Biochemist: The target is the cold shock protein from Austwickia chelonae.

Target sequence: MQASVHRYDEASGKAQVVTDAGEVLTVSATVVRSSGFHRLRIGQRLSLGLDESASVVRISVPGIEPRQSPAGTTPDTA

Starting nanobody, numbered sequentially along the chain: QVQLVESGGGLVQAGGSLRLSCAASGFDTSTDDLGWYRQAPGKEREFVAAIRWSDGTTYYADSVKGRFTISRDNAKNTVYLQMNSLKPEDTAVYYCAVISLKLDDSGRGRAYWGQGTQVTVSS

Folding the sequences together gives this model.
């Protein structure tokens, strides 16, 4: 599932994202940092990982999907 | 309930300017952002700019900072997008948006979209 960063609070580190389906989800500061981001940019595209309660539990840079290279590959940019 | 009416799109040469308008109704002035997204052919809809209606704080995508200015007429519930120094990559359908941060029955906020206005920037 992909989304755009709509709000990002630099002080708290919390983000709100708008999914391609038109839903607004909150990404906690803990999830942002545990996903490897120091900060987010307004309008940045993200792939979301959700749990069974539909809470965001991880985020990543959207990949280029045809094929990934062997070990050592960095995440692709969208 | 939420109603959005965009205007101001058109054809303009690169380096030119356009001003978009959106009259909005049915949104919540305490919780909602109003703003603009855009969608080019074959691409995903992307954020452009927004205003937090409660306090007037503005937000911009990096690709438009310094060129686009979002503003509002609070009394008319109208949001504007001044687009300067337009580039061919700005060509898209521009959608007025209400982004509601108030949770619905499924515990999520929701985006509401207008019908869109075409902006075409020729080189």

Structural biologist: All structures and binding outcomes here are computed predictions, and none comes from an assay.

Biochemist: What does L103F+A111S do to the nanobody?

Structural biologist: It gives a better predicted binder and becomes the best design so far. In CDR3, F103 rests against target V24, whereas leucine has no lasting contact. S111 keeps the main-chain hydrogen bond with target G22 and adds a side-chain bond to that residue's backbone. Binder R45 also gains a bond to the backbone of target D20. Either replacement could be responsible.

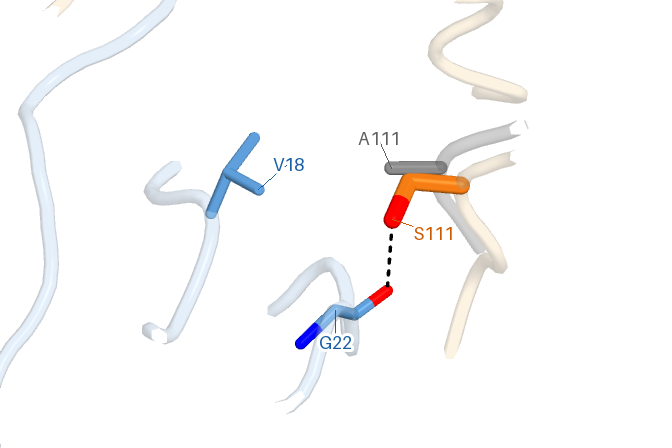
A111S beside target V18 and G22, with the old side chain gray, the new one orange and target residues blue. Only one of the repeated predictions is pictured each time, with dashes for its possible hydrogen bonds; a bond that most other predictions lack is treated as absent in the text.

Biochemist: How does D105G+S111A compare with that design?

Structural biologist: It scores below it and is dropped. CDR3 position 105 has no stable contact either way. A111 lacks the hydroxyl that bonds to target G22, and binder R45 loses its bond to target D20. The hydroxyl probably matters, though glycine might also loosen the loop.

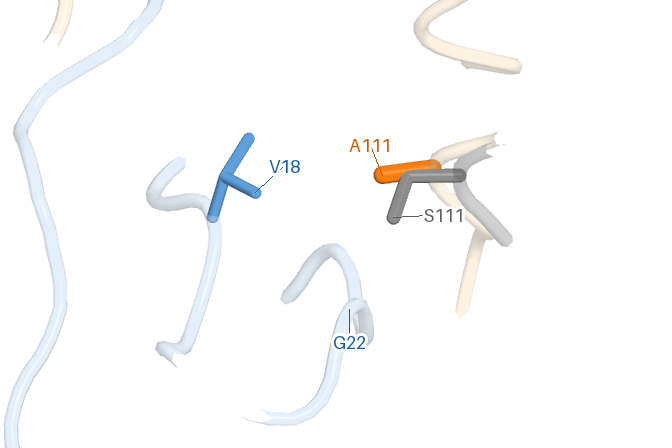
S111A with target V18 and G22.

Biochemist: What about D33Y+G109N?

Structural biologist: It is a far poorer predicted binder, with no reliable placement on the target. In the best design so far, CDR1 D33 hydrogen-bonds to target H6 and forms a salt bridge with target R7, while CDR3 G109 pairs with the backbone of target V24. Losing the charge or adding bulk could disrupt these contacts.

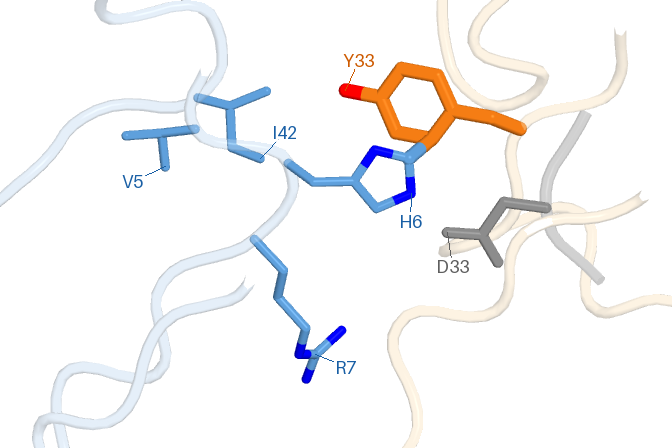
D33Y among target V5, H6, R7 and I42.

Biochemist: And D33N+L101F?

Structural biologist: That pair is predicted to be strongly deleterious, and the binding geometry is again uncertain. Asparagine is about the size of binder D33 but cannot form its salt bridge. In CDR3, L101, which lies against target R7 and Q16, grows at the same time, so charge is only one candidate explanation.

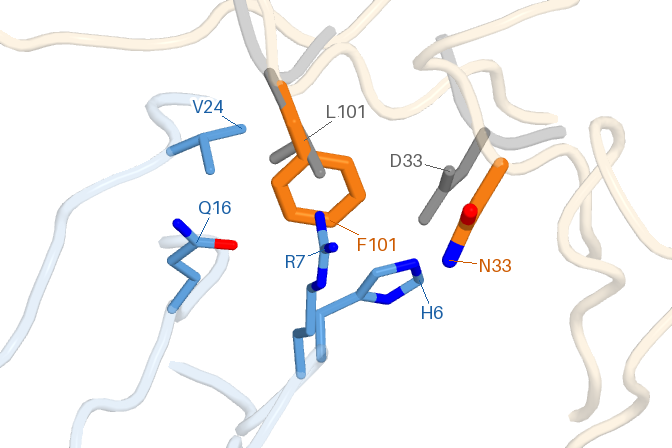
L101F and D33N with target H6, R7, Q16 and V24.

Biochemist: What happens with R52L+L101F?

Structural biologist: It is predicted to bind more weakly. CDR2 R52 packs against target R7 despite their shared charge, and leucine only grazes it. F101 extends its contacts to target H6 and V24, and framework Y37 and F47 gain contacts with target H6. The lost arginine packing may outweigh these gains, or the ring may fit poorly.

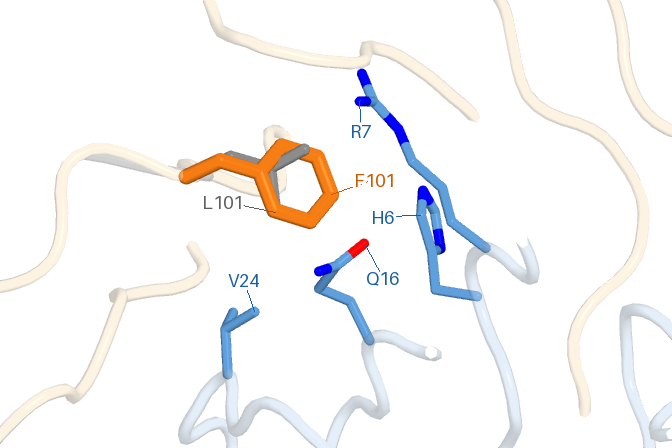
L101F against target H6, R7, Q16 and V24.

Biochemist: How does S100N+L101V fare?

Structural biologist: The modelled interface deteriorates sharply. CDR3 position 100 stays at the fringe, while the shorter V101 keeps target R7 but no longer reaches Q16. Binder F103 leaves target V24, and binder S111 loses its main-chain bond with target G22. Some framework contacts appear, but the loop seems to sit less well.

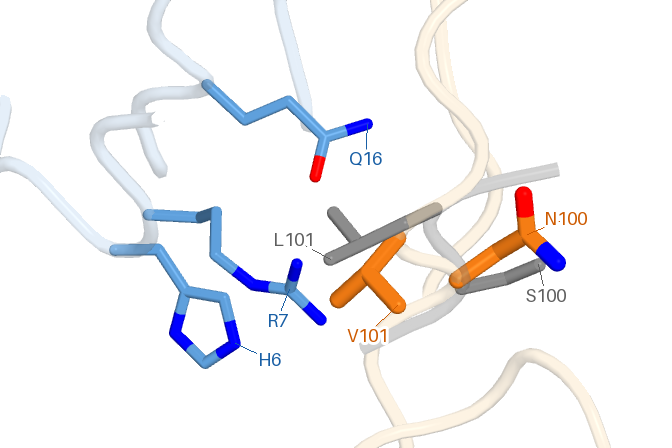
L101V and S100N near target H6, R7 and Q16, with the old binder overlaid on the new pose.

Biochemist: What does Y59K+R110S give?

Structural biologist: A poorer predicted binder. In CDR2, K59 packs against target I42, which tyrosine only brushes, and CDR3 position 110 remains marginal. Binder R45 loses its bond to target D20, and binder R52 its packing with target R7. A lysine near that target arginine may be electrostatically unfavorable.

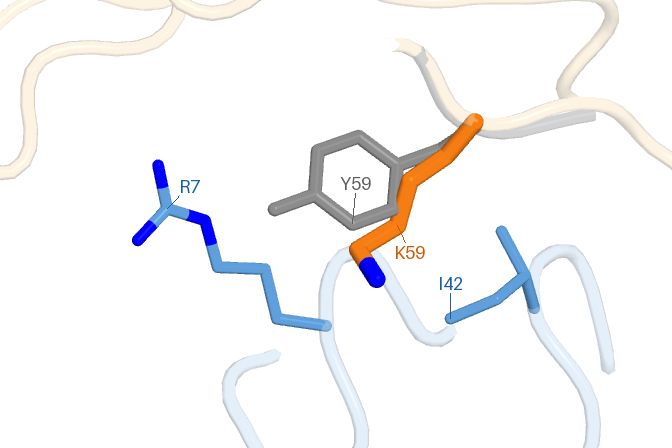
Y59K beside target R7 and I42.

Biochemist: And the trial with F103V+S111A?

Structural biologist: It scores below the best design so far. Valine gives up the ring's contact with target V24, and alanine the side-chain bond to target G22. Framework W113 gains contact with target V18, but binder R45 loses its bond to target D20. Either trimmed side chain could explain the decline.

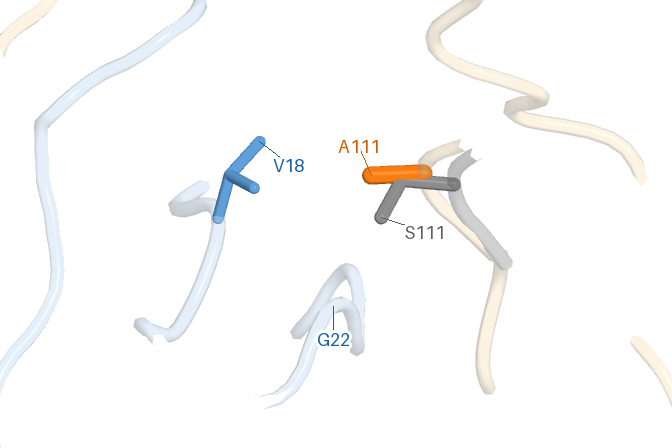
S111A next to target V18 and G22.

Biochemist: What about I99V+S100R?

Structural biologist: It is predicted to bind more tightly, so both replacements join L103F+A111S. In CDR3, V99 touches target H6, V18 and V24 just as isoleucine does, and R100, like serine, only skims target V24. Framework Y37 gains a hydrogen bond to target H6 and packing with V18, and binder F47 also meets that histidine. Binder E44 loses its salt bridge with target R45, and binder S111 its packing with target G22. Perhaps the smaller valine lets the framework settle closer, but its effect is not isolated.

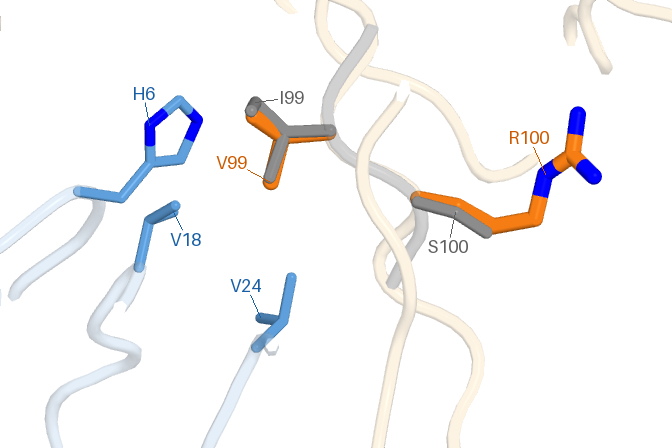
I99V and S100R with target H6, V18 and V24.

Biochemist: How does G109H+R110K compare?

Structural biologist: It scores far below the new best design so far and yields no trustworthy pose. Lysine keeps the charge of binder R110, which hardly meets the target. Suspicion therefore leans toward histidine, which might crowd the backbone pairing between binder G109 and target V24.

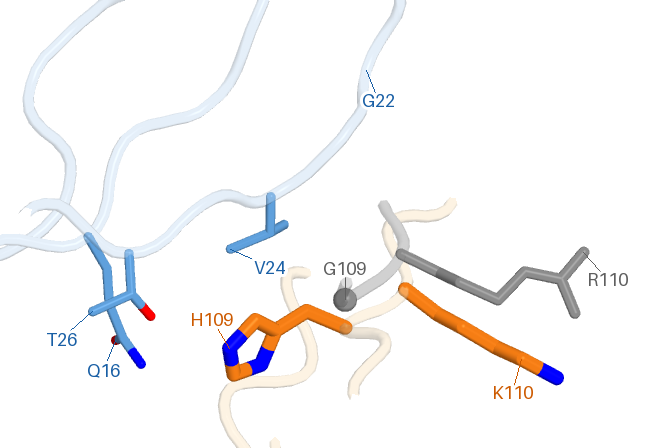
G109H and R110K near target Q16, G22, V24 and T26.

Biochemist: What does V99I+S111A do?

Structural biologist: It is predicted to bind much more weakly. Binder I99 touches the same target residues as valine, while A111 packs against target G22 but loses the side-chain bond to it. That fits a useful role for the serine hydroxyl, although such modest contact changes do not explain the size of the drop.

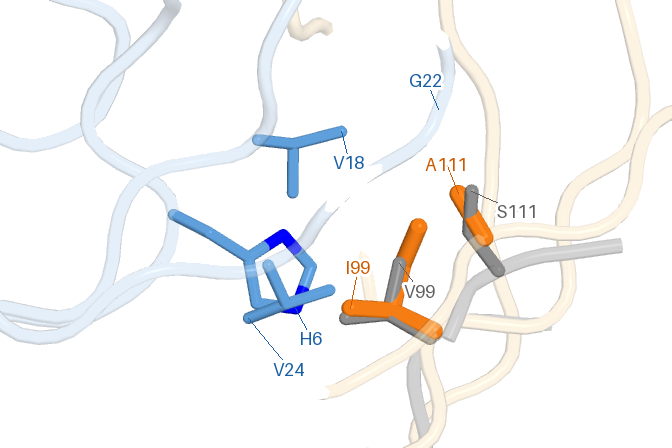
V99I and S111A with target H6, V18, G22 and V24.

Biochemist: And G109T+S111G?

Structural biologist: The modelled interface deteriorates badly. T109 keeps the backbone bond with target V24 and adds packing there, but G111 no longer hydrogen-bonds to target G22 at all. Binder F103 shifts from target V24 to R7, and binder D33 and R108 lose packing with target H6 and E23, respectively. Bulk at one position and flexibility at the other may reshape CDR3.

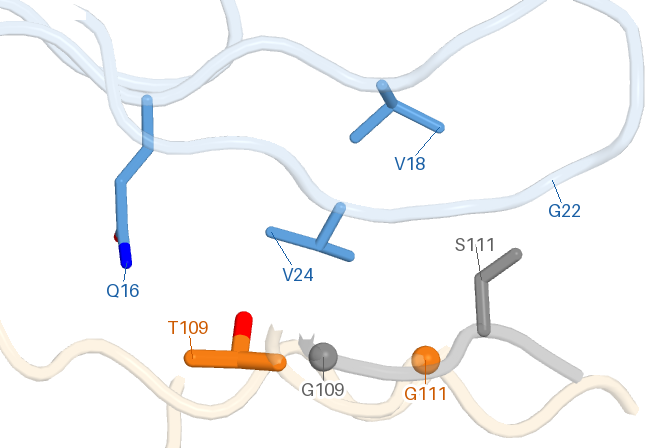
G109T and S111G alongside target Q16, V18, G22 and V24.

Biochemist: What comes of G107W+R108N?

Structural biologist: A much poorer predicted binder. CDR3 R108 lies along target E23 and L25, forms a salt bridge with the glutamate and bonds to the backbone of target A54. N108 trades all that for a main-chain bond to target T26. W107 reaches target K14, Q16 and T26, where glycine only grazes V24. Meanwhile, binder F103 and G109 lose their hold on target V24, suggesting that the new contacts pull the loop out of place.

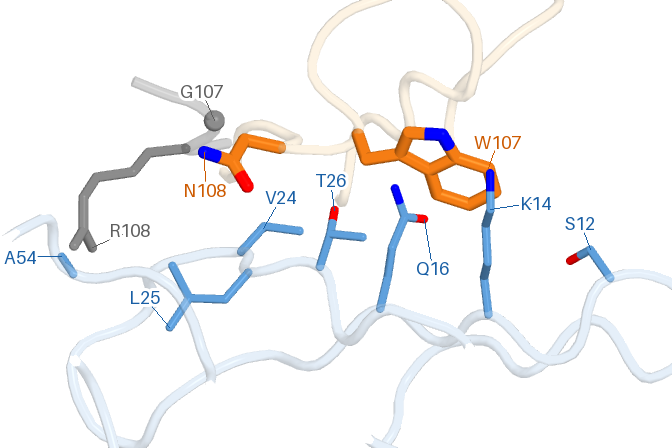
R108N and G107W among target K14, Q16, V24, L25, T26 and A54.

Biochemist: How does A50H+S111E fare?

Structural biologist: It is predicted to be highly deleterious, with no dependable model of the complex. CDR2 A50 sits just within reach of target H6, where histidine may not fit. Glutamate cannot donate the side-chain hydrogen bond that binder S111 gives target G22, and it would bring negative charge toward target D20 and E23. Either could be costly.

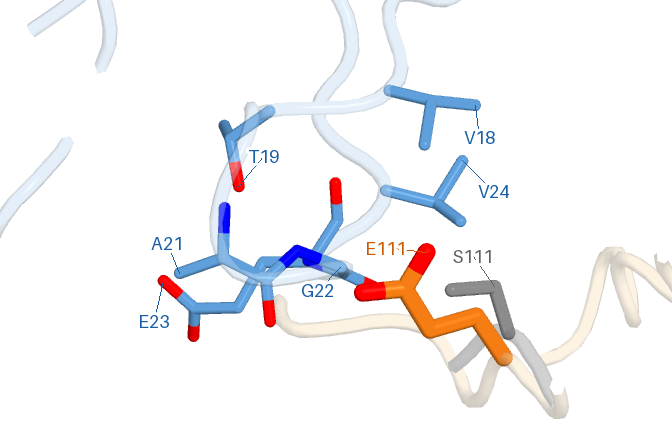
S111E near target V18, T19, G22 and E23, with the variant overlaid on the earlier design's pose.

Biochemist: What about R52T+G109Y?

Structural biologist: It scores far below the best design so far. T52 exchanges the like-charge packing against target R7 for a hydrogen bond, and Y109 keeps the backbone bond with target V24. Although polar contacts appear elsewhere, binder F103 moves from target V24 to R7, as in the trial containing G109T. A side chain at binder position 109 may displace the ring.

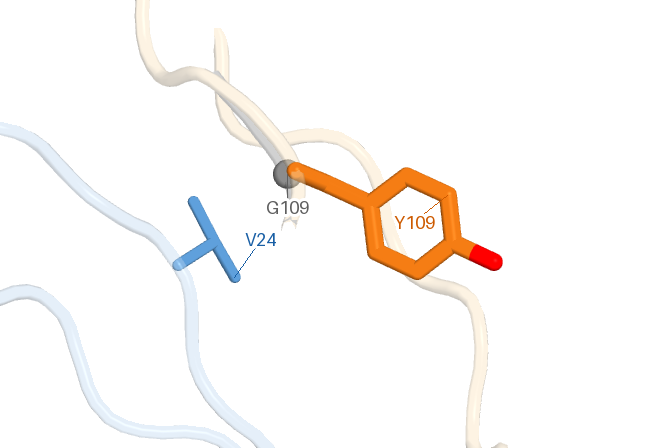
G109Y beside target V24.

Biochemist: And V99S+F103P?

Structural biologist: That variant is predicted to bind far more weakly, and its position on the target is unresolved. Binder V99 covers target H6, V18 and V24, a largely nonpolar patch that serine probably suits poorly. Proline removes the ring from target V24 and could also distort CDR3.

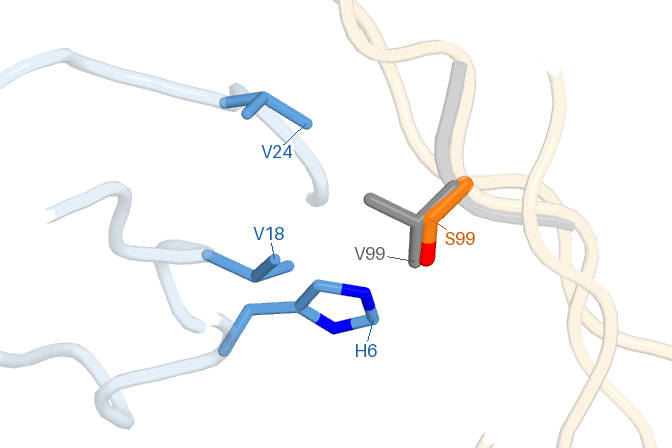
V99S with target H6, V18 and V24.

Biochemist: What does Y59N+R108I do?

Structural biologist: It is predicted to be beneficial, and both replacements are kept. N59 contacts target I42, as tyrosine does in the best design so far. I108 retains the packing with target E23 and L25 while giving up the salt bridge and the bond to target A54. A compact hydrophobic side chain may suit target L25, but the contacts alone do not explain the gain or show which replacement supplies it.

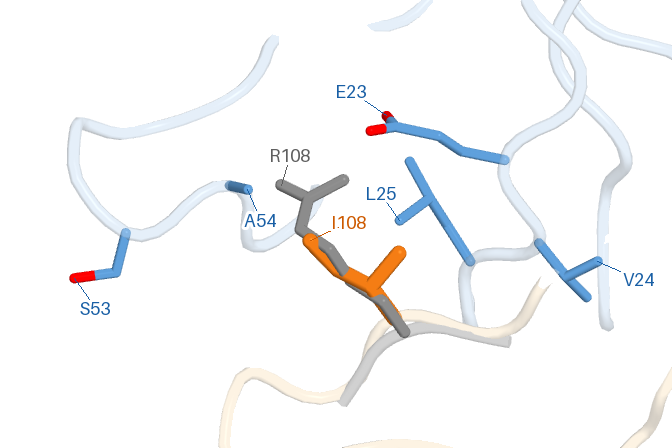
R108I with target E23, V24, L25, S53 and A54.

Biochemist: Which design is best overall?

Structural biologist: The one carrying Y59N+I99V+S100R+L103F+R108I+A111S. It is a far better predicted binder than the starting nanobody, and its interface is modelled with confidence.

Its sequence is: QVQLVESGGGLVQAGGSLRLSCAASGFDTSTDDLGWYRQAPGKEREFVAAIRWSDGTTNYADSVKGRFTISRDNAKNTVYLQMNSLKPEDTAVYYCAVVRLKFDDSGIGRSYWGQGTQVTVSS

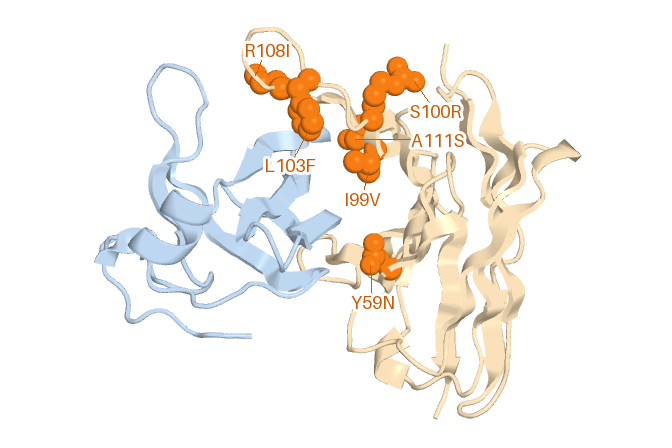
The whole final complex, with the target pale blue, the binder pale orange and side chains that differ from the start as orange spheres.

Biochemist: What does this target want from a binder?

Structural biologist: The predictions favor a CDR3 that pairs its backbone with target G22 and V24, using glycine at 109 and a small hydrogen-bond donor, serine, at 111. Hydrophobic binder side chains surround that pairing: V99 on target H6, V18 and V24, L101 on target R7 and Q16, F103 on target V24, and I108 on target E23 and L25, where a salt bridge appears dispensable.

Elsewhere, the favored design keeps acidic D33 and D62 opposite target R7 and R41, with its own R52 packed against target R7. Its framework aromatics Y37, F47 and W113 together cover target H6, V18 and I42.

The predictions disfavor variants that enlarge binder G109, remove the hydroxyl at 111 or the charge at 33, make 99 polar, or take the ring at 103 away from target V24, even when other contacts appear. Since the replacements all come in pairs, each preference for a single position remains an inference.